# Designing a minibinder against a Runella CdaR GGDEF-like domain

A phenylalanine sits midway along a β-strand of the target, a CdaR GGDEF-like domain-containing protein from Runella. The 81-residue starting binder pairs its fourth strand with this one, backbone to backbone, and rests its helix alongside. All structures and outcomes here are predicted by a model, and none is measured.

Target: MERFITKHYGDVLFLTAPASVFYFDDPNFLKAVKKTIQREKITDIYLVGEVSCCFVKYALRNETQTGLRCESEIQELISKTDTAFSLTEKLLKKQLYEMSCQSIFGKEIEEGKLRIHTLLTSKHDDFITPIYSEFLQRIQLAVAQTDNLDDTSRMLTLYCAESMA

Starting binder: GRRRIREVRTYERRLRRRGRPVTLTITVTTYDDDDDDDVIVRATFTYPDGRKISHLAISRDYLEILRTLENIYRLYRYDPR

Backbone model:
């Protein structure tokens, strides 16, 4: 994942959190992200879910670890039929939905100034797959522009810290 | 609304990543507001040609911040060559 993002571009900016679970419902978090987008002139946001995430594996095994927020978020989504792939996809779609509900992102996406991408990755299988949802279809005009990045593209990648280790 | 910064701490180290000399700069920002316990961590790796790779972590959960710092540091400190 990191190599894909870094091989083409100059400066690179990641925003990281355990299991890629972010606080899109927190006004202070949103202010910090908005300030970053404006200061760095970000045009593209990548939400990345990593299938090999340890918190996903722990949840599938009914194991308790640290009580971090990401653990409770995963428990709200998990079902008995989930695999690492399906659970990671569920979590990623939930994060996209929560992000898209915020007015500071929705307007810029609608105006075409900001594009949101969702990616599912597996570092062990070395693949990257875009993820689409029914909600994403409703804002497809702004998001469907996934043309090859060019020199004017400025990326912010929301990524799992553990997946980089 | 403005957030009043309580403290900014900066740490700097020279490291190697994939054989390249890299400067790691870690900045930790906390805020001086009764209802604002967020911590912002910025870890920037600067290469000899001036290129930068930055990682941000923003959380009010102290354990999340510590775990994220540890993972960022391990990734870059123990990447020989």
């Amino acid at each position: 994942m990191e190599r894909f993002i870094t091989k083409h571009y100059g400066d690179v900016l990641f925003l990281t959190a355990p299991a890629s679970v972010f606080y899109f419902d927190d006004p202070n978090f949103l202010k910090a992200v908005k300030k970053t987008i404006q200061r760095e002139k970000i045009t593209d946001i990548y939400l990345v879910g990593e299938v090999s995430c340890c918190f996903v594996k722990y949840a599938l095994r009914n194991e308790t670890q640290t009580g971090l927020r990401c653990e409770s978020e995963i428990q709200e989504l998990i079902s008995k039929t989930d695999t690492a792939f399906s659970l990671t996809e569920k979590l990623l779609k939930k994060q996209l939905y929560e992000m898209s509900c915020q007015s500071i992102f929705g307007k810029e996406i609608e105006e075409g100034k900001l594009r949101i991408h969702t990616l599912l990755t597996s570092k062990h299988d070395d693949f990257i797959t875009p993820i689409y949802s029914e909600f994403l279809q409703r804002i497809q005009l702004a998001v469907a522009q996934t043309d090859n990045l060019d020199d004017t593209s400025r990326m912010l990648t929301l990524y799992c810290a553990e997946s980089m280790a | 609304g403005r957030r009043r910064i309580r403290e900014v701490r900066t740490y700097e180290r020279r490291l190697r990543r994939r054989g390249r000399p890299v400067t790691l700069t870690i900045t930790v920002t906390t805020y001086d507001d009764d209802d604002d316990d967020d911590v912002i961590v910025r870890a920037t790796f600067t290469y000899p040609d001036g290129r930068k790779i930055s990682h941000l972590a923003i959380s009010r959960d102290y354990l999340e911040i510590l775990r994220t710092l540890e993972n960022i540091y391990r990734l870059y400190r123990y990447d020989p060559r």

Each candidate mutates the parent, meaning the best design so far, and is compared with it. Mutated positions always belong to the binder.

## Y76→E

Y76, on the binder's helix, has no lasting contact with the target. With glutamate, predicted affinity is much lower, and the model cannot place the binder reliably. The contacts do not explain this, though the tyrosine may support the binder's own fold.

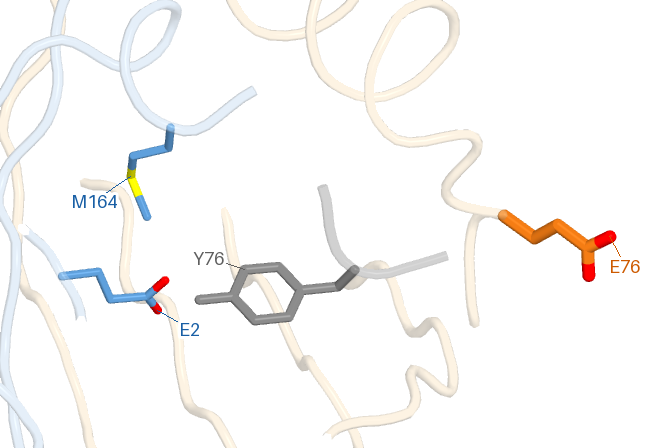
Y76→E overlaid on the parent's pose near target E2 and M164, with the old side chain gray, the new one orange and target residues blue. Dashes in these pictures mark polar contacts in a single prediction; a bond that most other predictions lack is treated as absent in the text.

## H55→P

H55, in the pairing strand, lies against the target's central phenylalanine, F14. The calculation strongly disfavors proline and finds no dependable binding mode. Proline lacks a backbone NH and restricts the chain's geometry, so it probably distorts the strand.

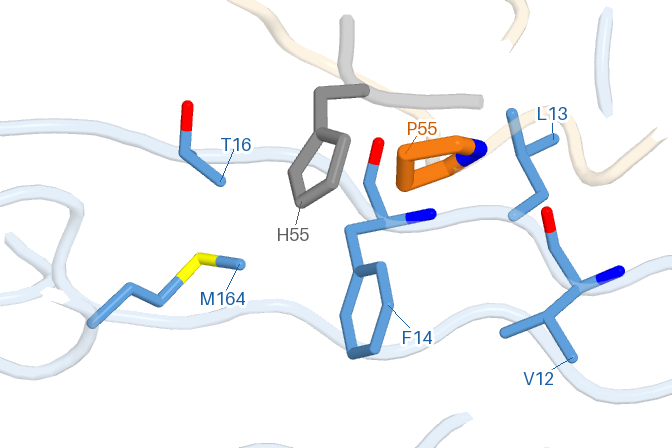
H55→P overlaid on the parent's pose, with target V12, L13, F14, T16 and M164.

## R67→Y

The helix residue R67 touches target F55 and forms a salt bridge with target E162. Tyrosine makes the modelled interaction stronger, and this candidate becomes the parent. The ring contacts target P18, F55, L68, A161 and E162. Elsewhere, binder D36, D38 and T68 gain contacts, while R51 loses a hydrogen bond. Covering this largely nonpolar patch seems worth more than the salt bridge.

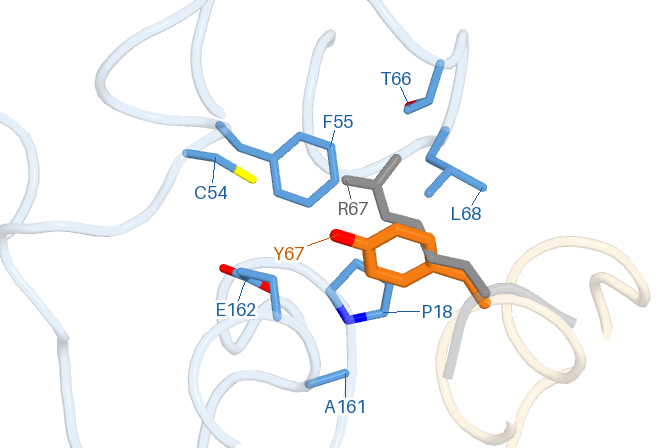
R67→Y among target P18, C54, F55, L68, A161 and E162.

## S59→V

S59, in the pairing strand, only grazes target Y23. Predicted affinity is far lower with valine, and the binder's placement becomes uncertain. So faint a contact offers no clear explanation.

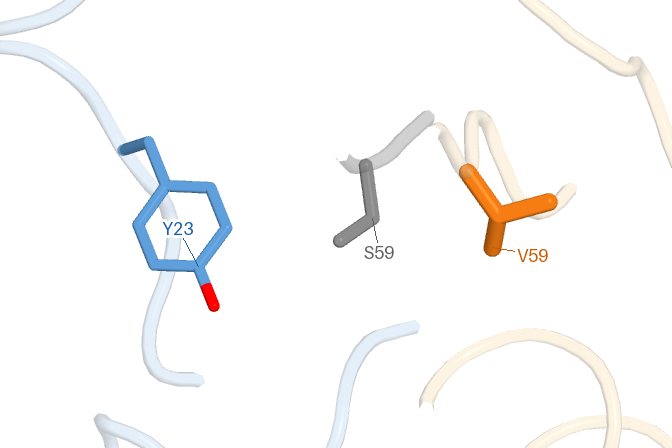
S59→V beside target Y23.

## R42→K + L56→M

R42, in the third strand, forms a salt bridge with target E40 near the like-charged target R39. L56 touches target L13, L15 and T36, and its backbone pairs with target F14 and T16. Predicted affinity is essentially unchanged, so the parent stays. M56 keeps all of leucine's contacts, as suits a flexible nonpolar side chain. K42 loses the salt bridge, while binder R17 gains one with target E2, which may compensate.

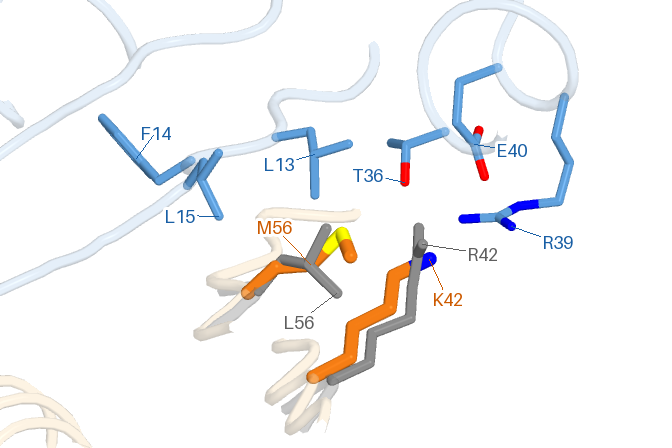
R42→K + L56→M with target L13, F14, L15, T36, R39 and E40.

## Y67→A

Y67 covers the patch around target P18, F55 and L68. With alanine, the modelled interaction gets much weaker. The methyl group merely brushes target L68 and M164, supporting the idea that the ring's broad surface matters.

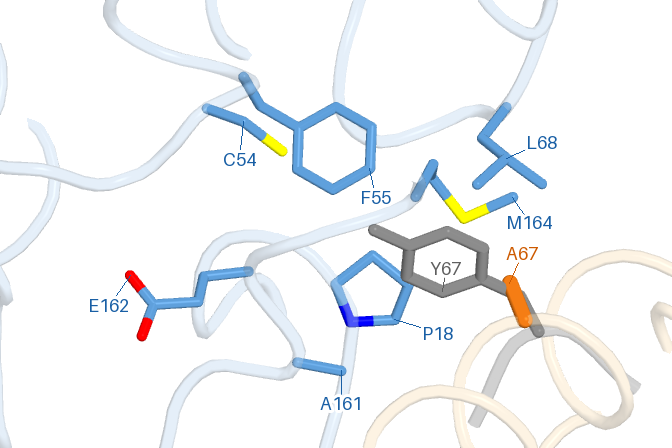
Y67→A with target P18, F55, L68, A161, E162 and M164.

## I58→S

I58, in the pairing strand, nestles against target L15, F29 and A32. Serine is heavily disfavored by the calculation, and no trustworthy complex emerges. A small polar side chain probably leaves this hydrophobic cluster unfilled.

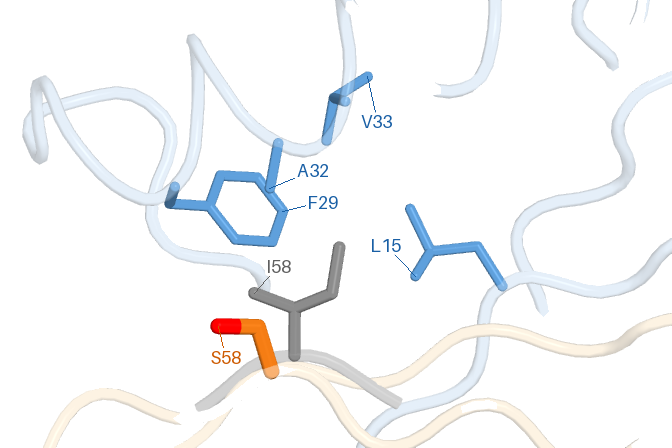
I58→S overlaid on the parent's pose, with target L15, F29, A32 and V33.

## R51→L

R51, early in the pairing strand, hydrogen-bonds to the backbone of target G10. Leucine gives much lower predicted affinity and an unsettled pose. Its side chain cannot donate a hydrogen bond, which may free this end of the strand.

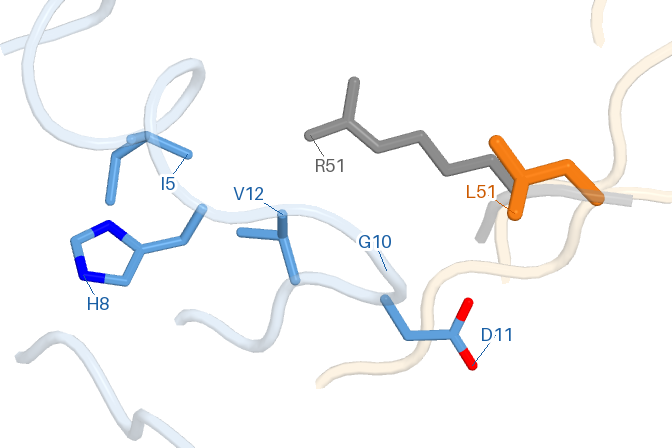
R51→L overlaid on the parent's pose, with target H8, G10, D11 and V12.

## Y67→E

The Y67 ring reaches target E162 as well as the nonpolar patch. The calculation strongly disfavors glutamate here and cannot settle on an arrangement. A carboxylate probably suits neither the greasy surface nor its acidic neighbor.

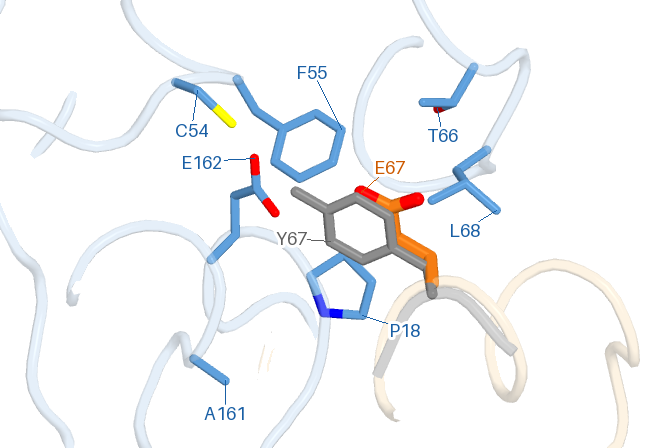
Y67→E with target P18, F55, L68, A161 and E162.

## S54→M + D61→I

S54 makes backbone hydrogen bonds with target V12 and F14, and the loop residue D61 skims target Y23 and L68. The modelled interaction gets far weaker, with no reliable docking. Methionine might crowd the paired strands, or isoleucine might upset the loop, but the effects cannot be separated.

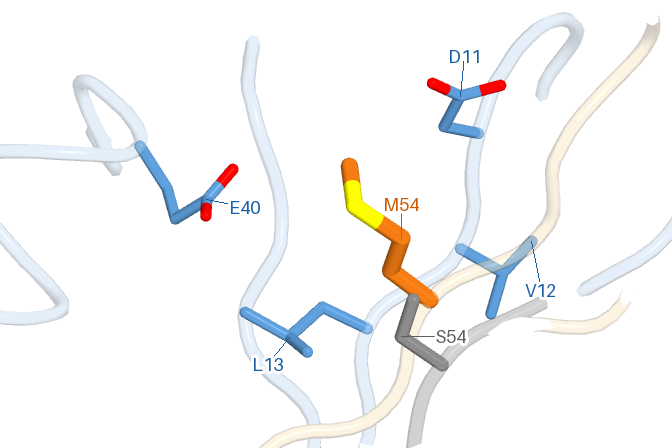
S54→M overlaid on the parent's pose, with target D11, V12, L13 and E40.

## L56→Q + R74→A

L56 sits against target L13, L15 and T36, while the helix residue R74 hardly reaches target A165. Predicted affinity is much lower, and the pose is in doubt. A polar amide between two leucines is a plausible cause, although R74→A may contribute.

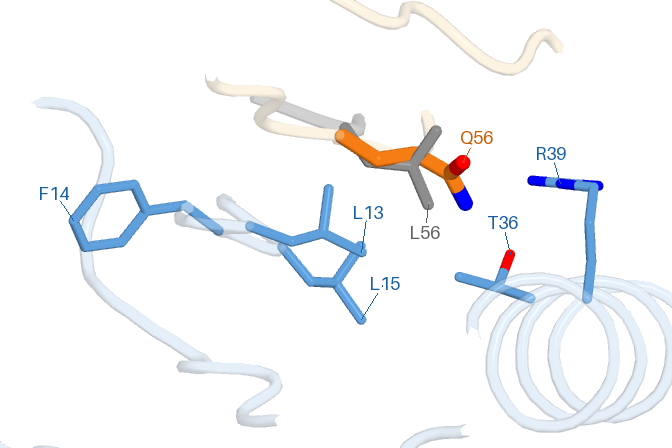
L56→Q overlaid on the parent's pose, with target L13, F14, L15 and T36.

## L75→K + R81→Q

L75, on the helix, touches target M164, and the terminal R81 has no persistent target contact. The calculation favors the pair, which joins Y67 in the new parent. K75 lies along target M164 and A165 and hydrogen-bonds to the M164 backbone, while Q81 remains uninvolved. Lysine's nonpolar stem and polar tip offer a likely explanation, though neither mutation is tested alone.

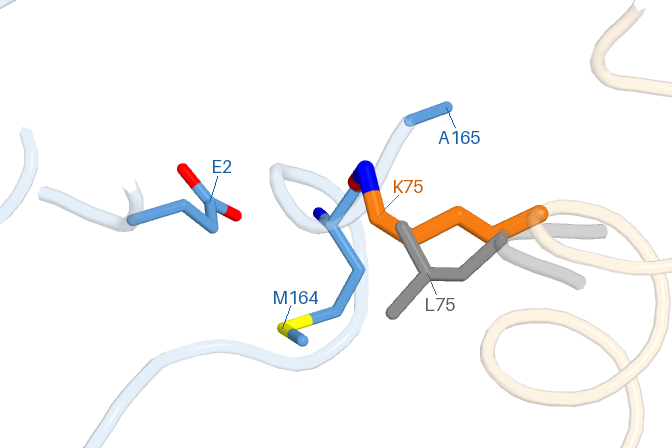
L75→K with target E2, M164 and A165.

## S54→T

S54 pairs with target V12 and F14 through its backbone. Threonine leaves the modelled interaction about as strong, and the parent is kept. The pairing persists and T54 adds a contact with target L13, so an extra methyl seems to fit without a clear benefit.

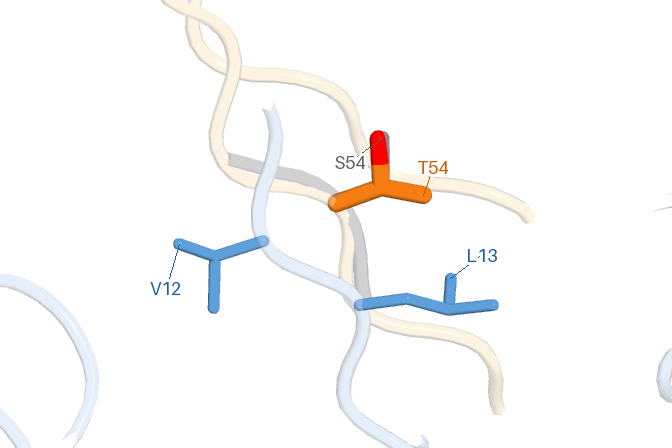
S54→T beside target V12 and L13.

## R3→L + H55→Y

The loop residue R3 touches target N28 and hydrogen-bonds to its backbone. In this parent, H55 contacts target F14 and M164 and hydrogen-bonds to target T16. Predicted affinity is lower for the pair. L3 meets target K31 instead of N28. Y55 keeps F14 and bonds to target E2, but gives up T16 and M164, while binder L56 loses target L13. Either mutation could account for the decline.

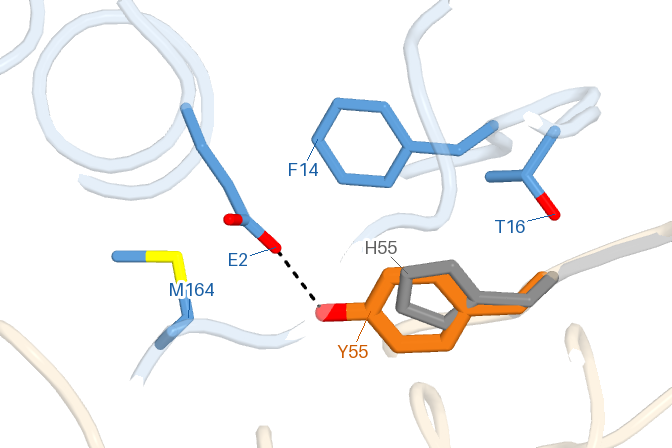
H55→Y with target E2, F14, T16 and M164.

## R60→V

R60, in the loop after the pairing strand, forms a salt bridge with target D26. The modelled interaction gets weaker with valine. Short and uncharged, V60 scarcely reaches D26, so the lost charge pair is the likely cost.

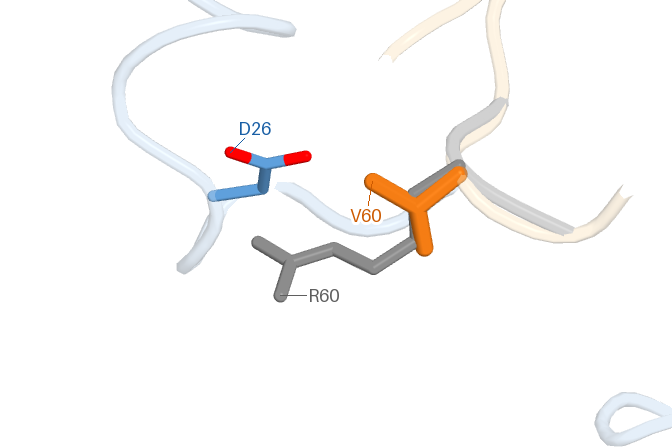
R60→V beside target D26.

## L56→F + Y67→K

L56 contacts target L13, L15 and T36, and Y67 contacts target P18, F55 and L68. The calculation strongly disfavors the combination and yields no convincing complex. Phenylalanine may be too bulky, and lysine probably covers the nonpolar patch poorly. This candidate alone cannot apportion the loss.

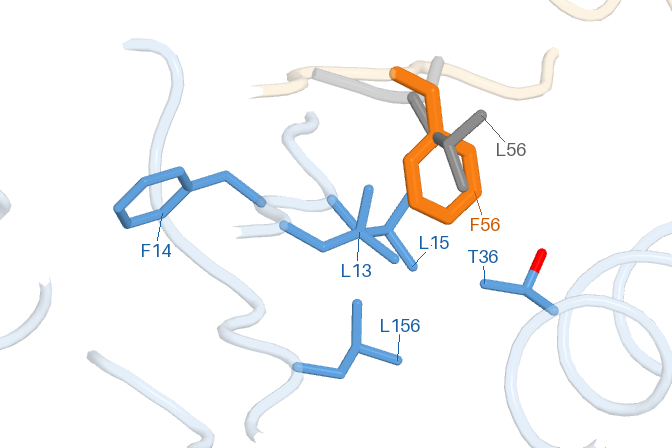
L56→F with target L13, F14, L15, T36 and L156.

## I58→F + D61→W

I58 rests against target L15, F29 and A32, while D61 only just meets target Y23 and L68. With both aromatics, predicted affinity is far lower. F58 keeps the same partners and W61 lies against target Y23 and F29, but binder D35 and D36 lose their contacts with target N28. The added bulk may displace that acidic loop, with neither mutation singled out.

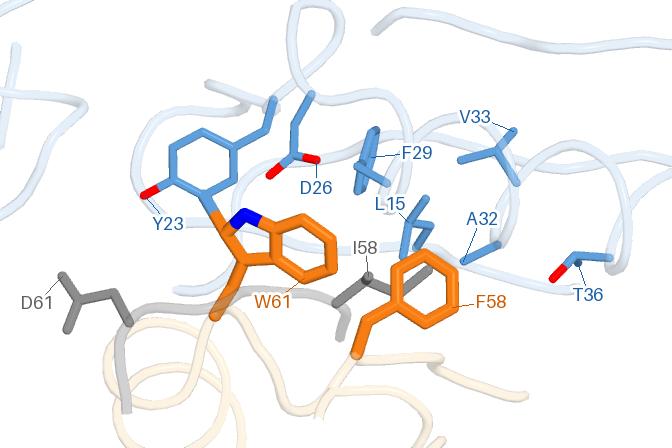
I58→F + D61→W with target L15, Y23, D26, F29 and A32.

## L56→F

L56 occupies the space by target L13, L15 and T36. Phenylalanine alone makes the modelled interaction weaker. It keeps the backbone pairing and adds side-chain contacts with target F14 and L156, but binder D38 loses its hydrogen bond to target F29. The rigid ring may fit less comfortably than leucine or methionine. The loss is milder than with L56→F + Y67→K, suggesting that K67 adds its own penalty.

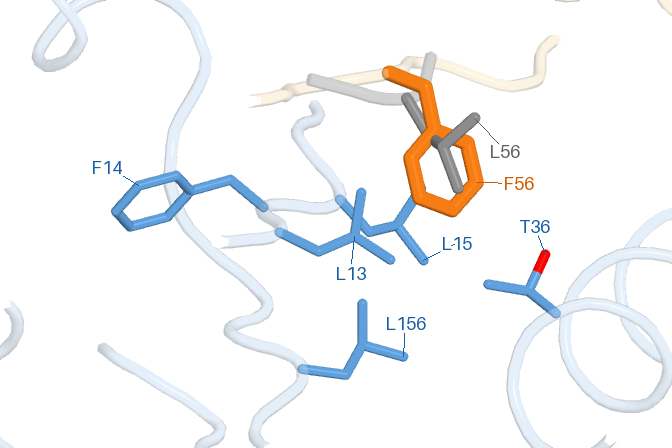
L56→F with target L13, F14, L15, T36 and L156.

## The final design and what the target wants

The best design carries R67→Y + L75→K + R81→Q. Its predicted affinity is much higher than the starting binder's, and the model is confident in its interface.

Final binder: GRRRIREVRTYERRLRRRGRPVTLTITVTTYDDDDDDDVIVRATFTYPDGRKISHLAISRDYLEILYTLENIYRKYRYDPQ

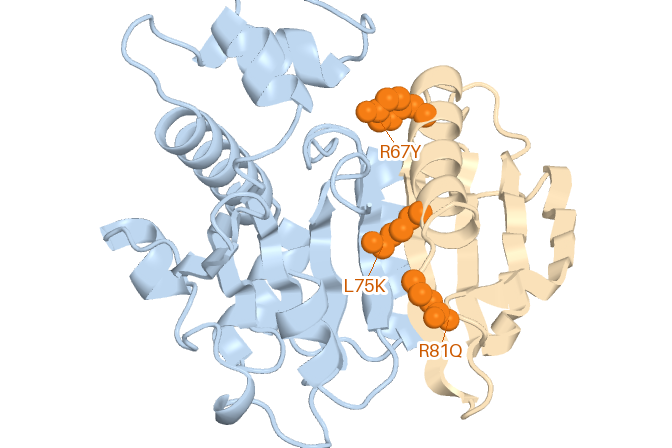
The whole final complex, with the target pale blue, the binder pale orange and side chains that differ from the start as orange spheres.

The predictions favor a regular binder strand whose positions 52, 54 and 56 pair with target V12, F14 and T16. Serine or threonine suits position 54, and histidine at 55 meets target F14. Medium-sized nonpolar side chains suit the adjoining hydrophobic surface: leucine or perhaps methionine at 56, and isoleucine at 58.

On the binder's helix, the calculation prefers tyrosine at 67 over target P18, F55 and L68, and probably lysine at 75 by target M164. At the edges, it favors arginine at 51 for the target's G10 backbone and at 60 for target D26.

The predictions argue against proline in the pairing strand, serine at 58, phenylalanine at 56, and alanine, glutamate or probably lysine at 67. Glutamine at 56 and bulky residues at 54, 58 and 61 are suspect, but appear only in double mutants. S59→V and Y76→E are also strongly disfavored, so a residue with little target contact is not necessarily free to change.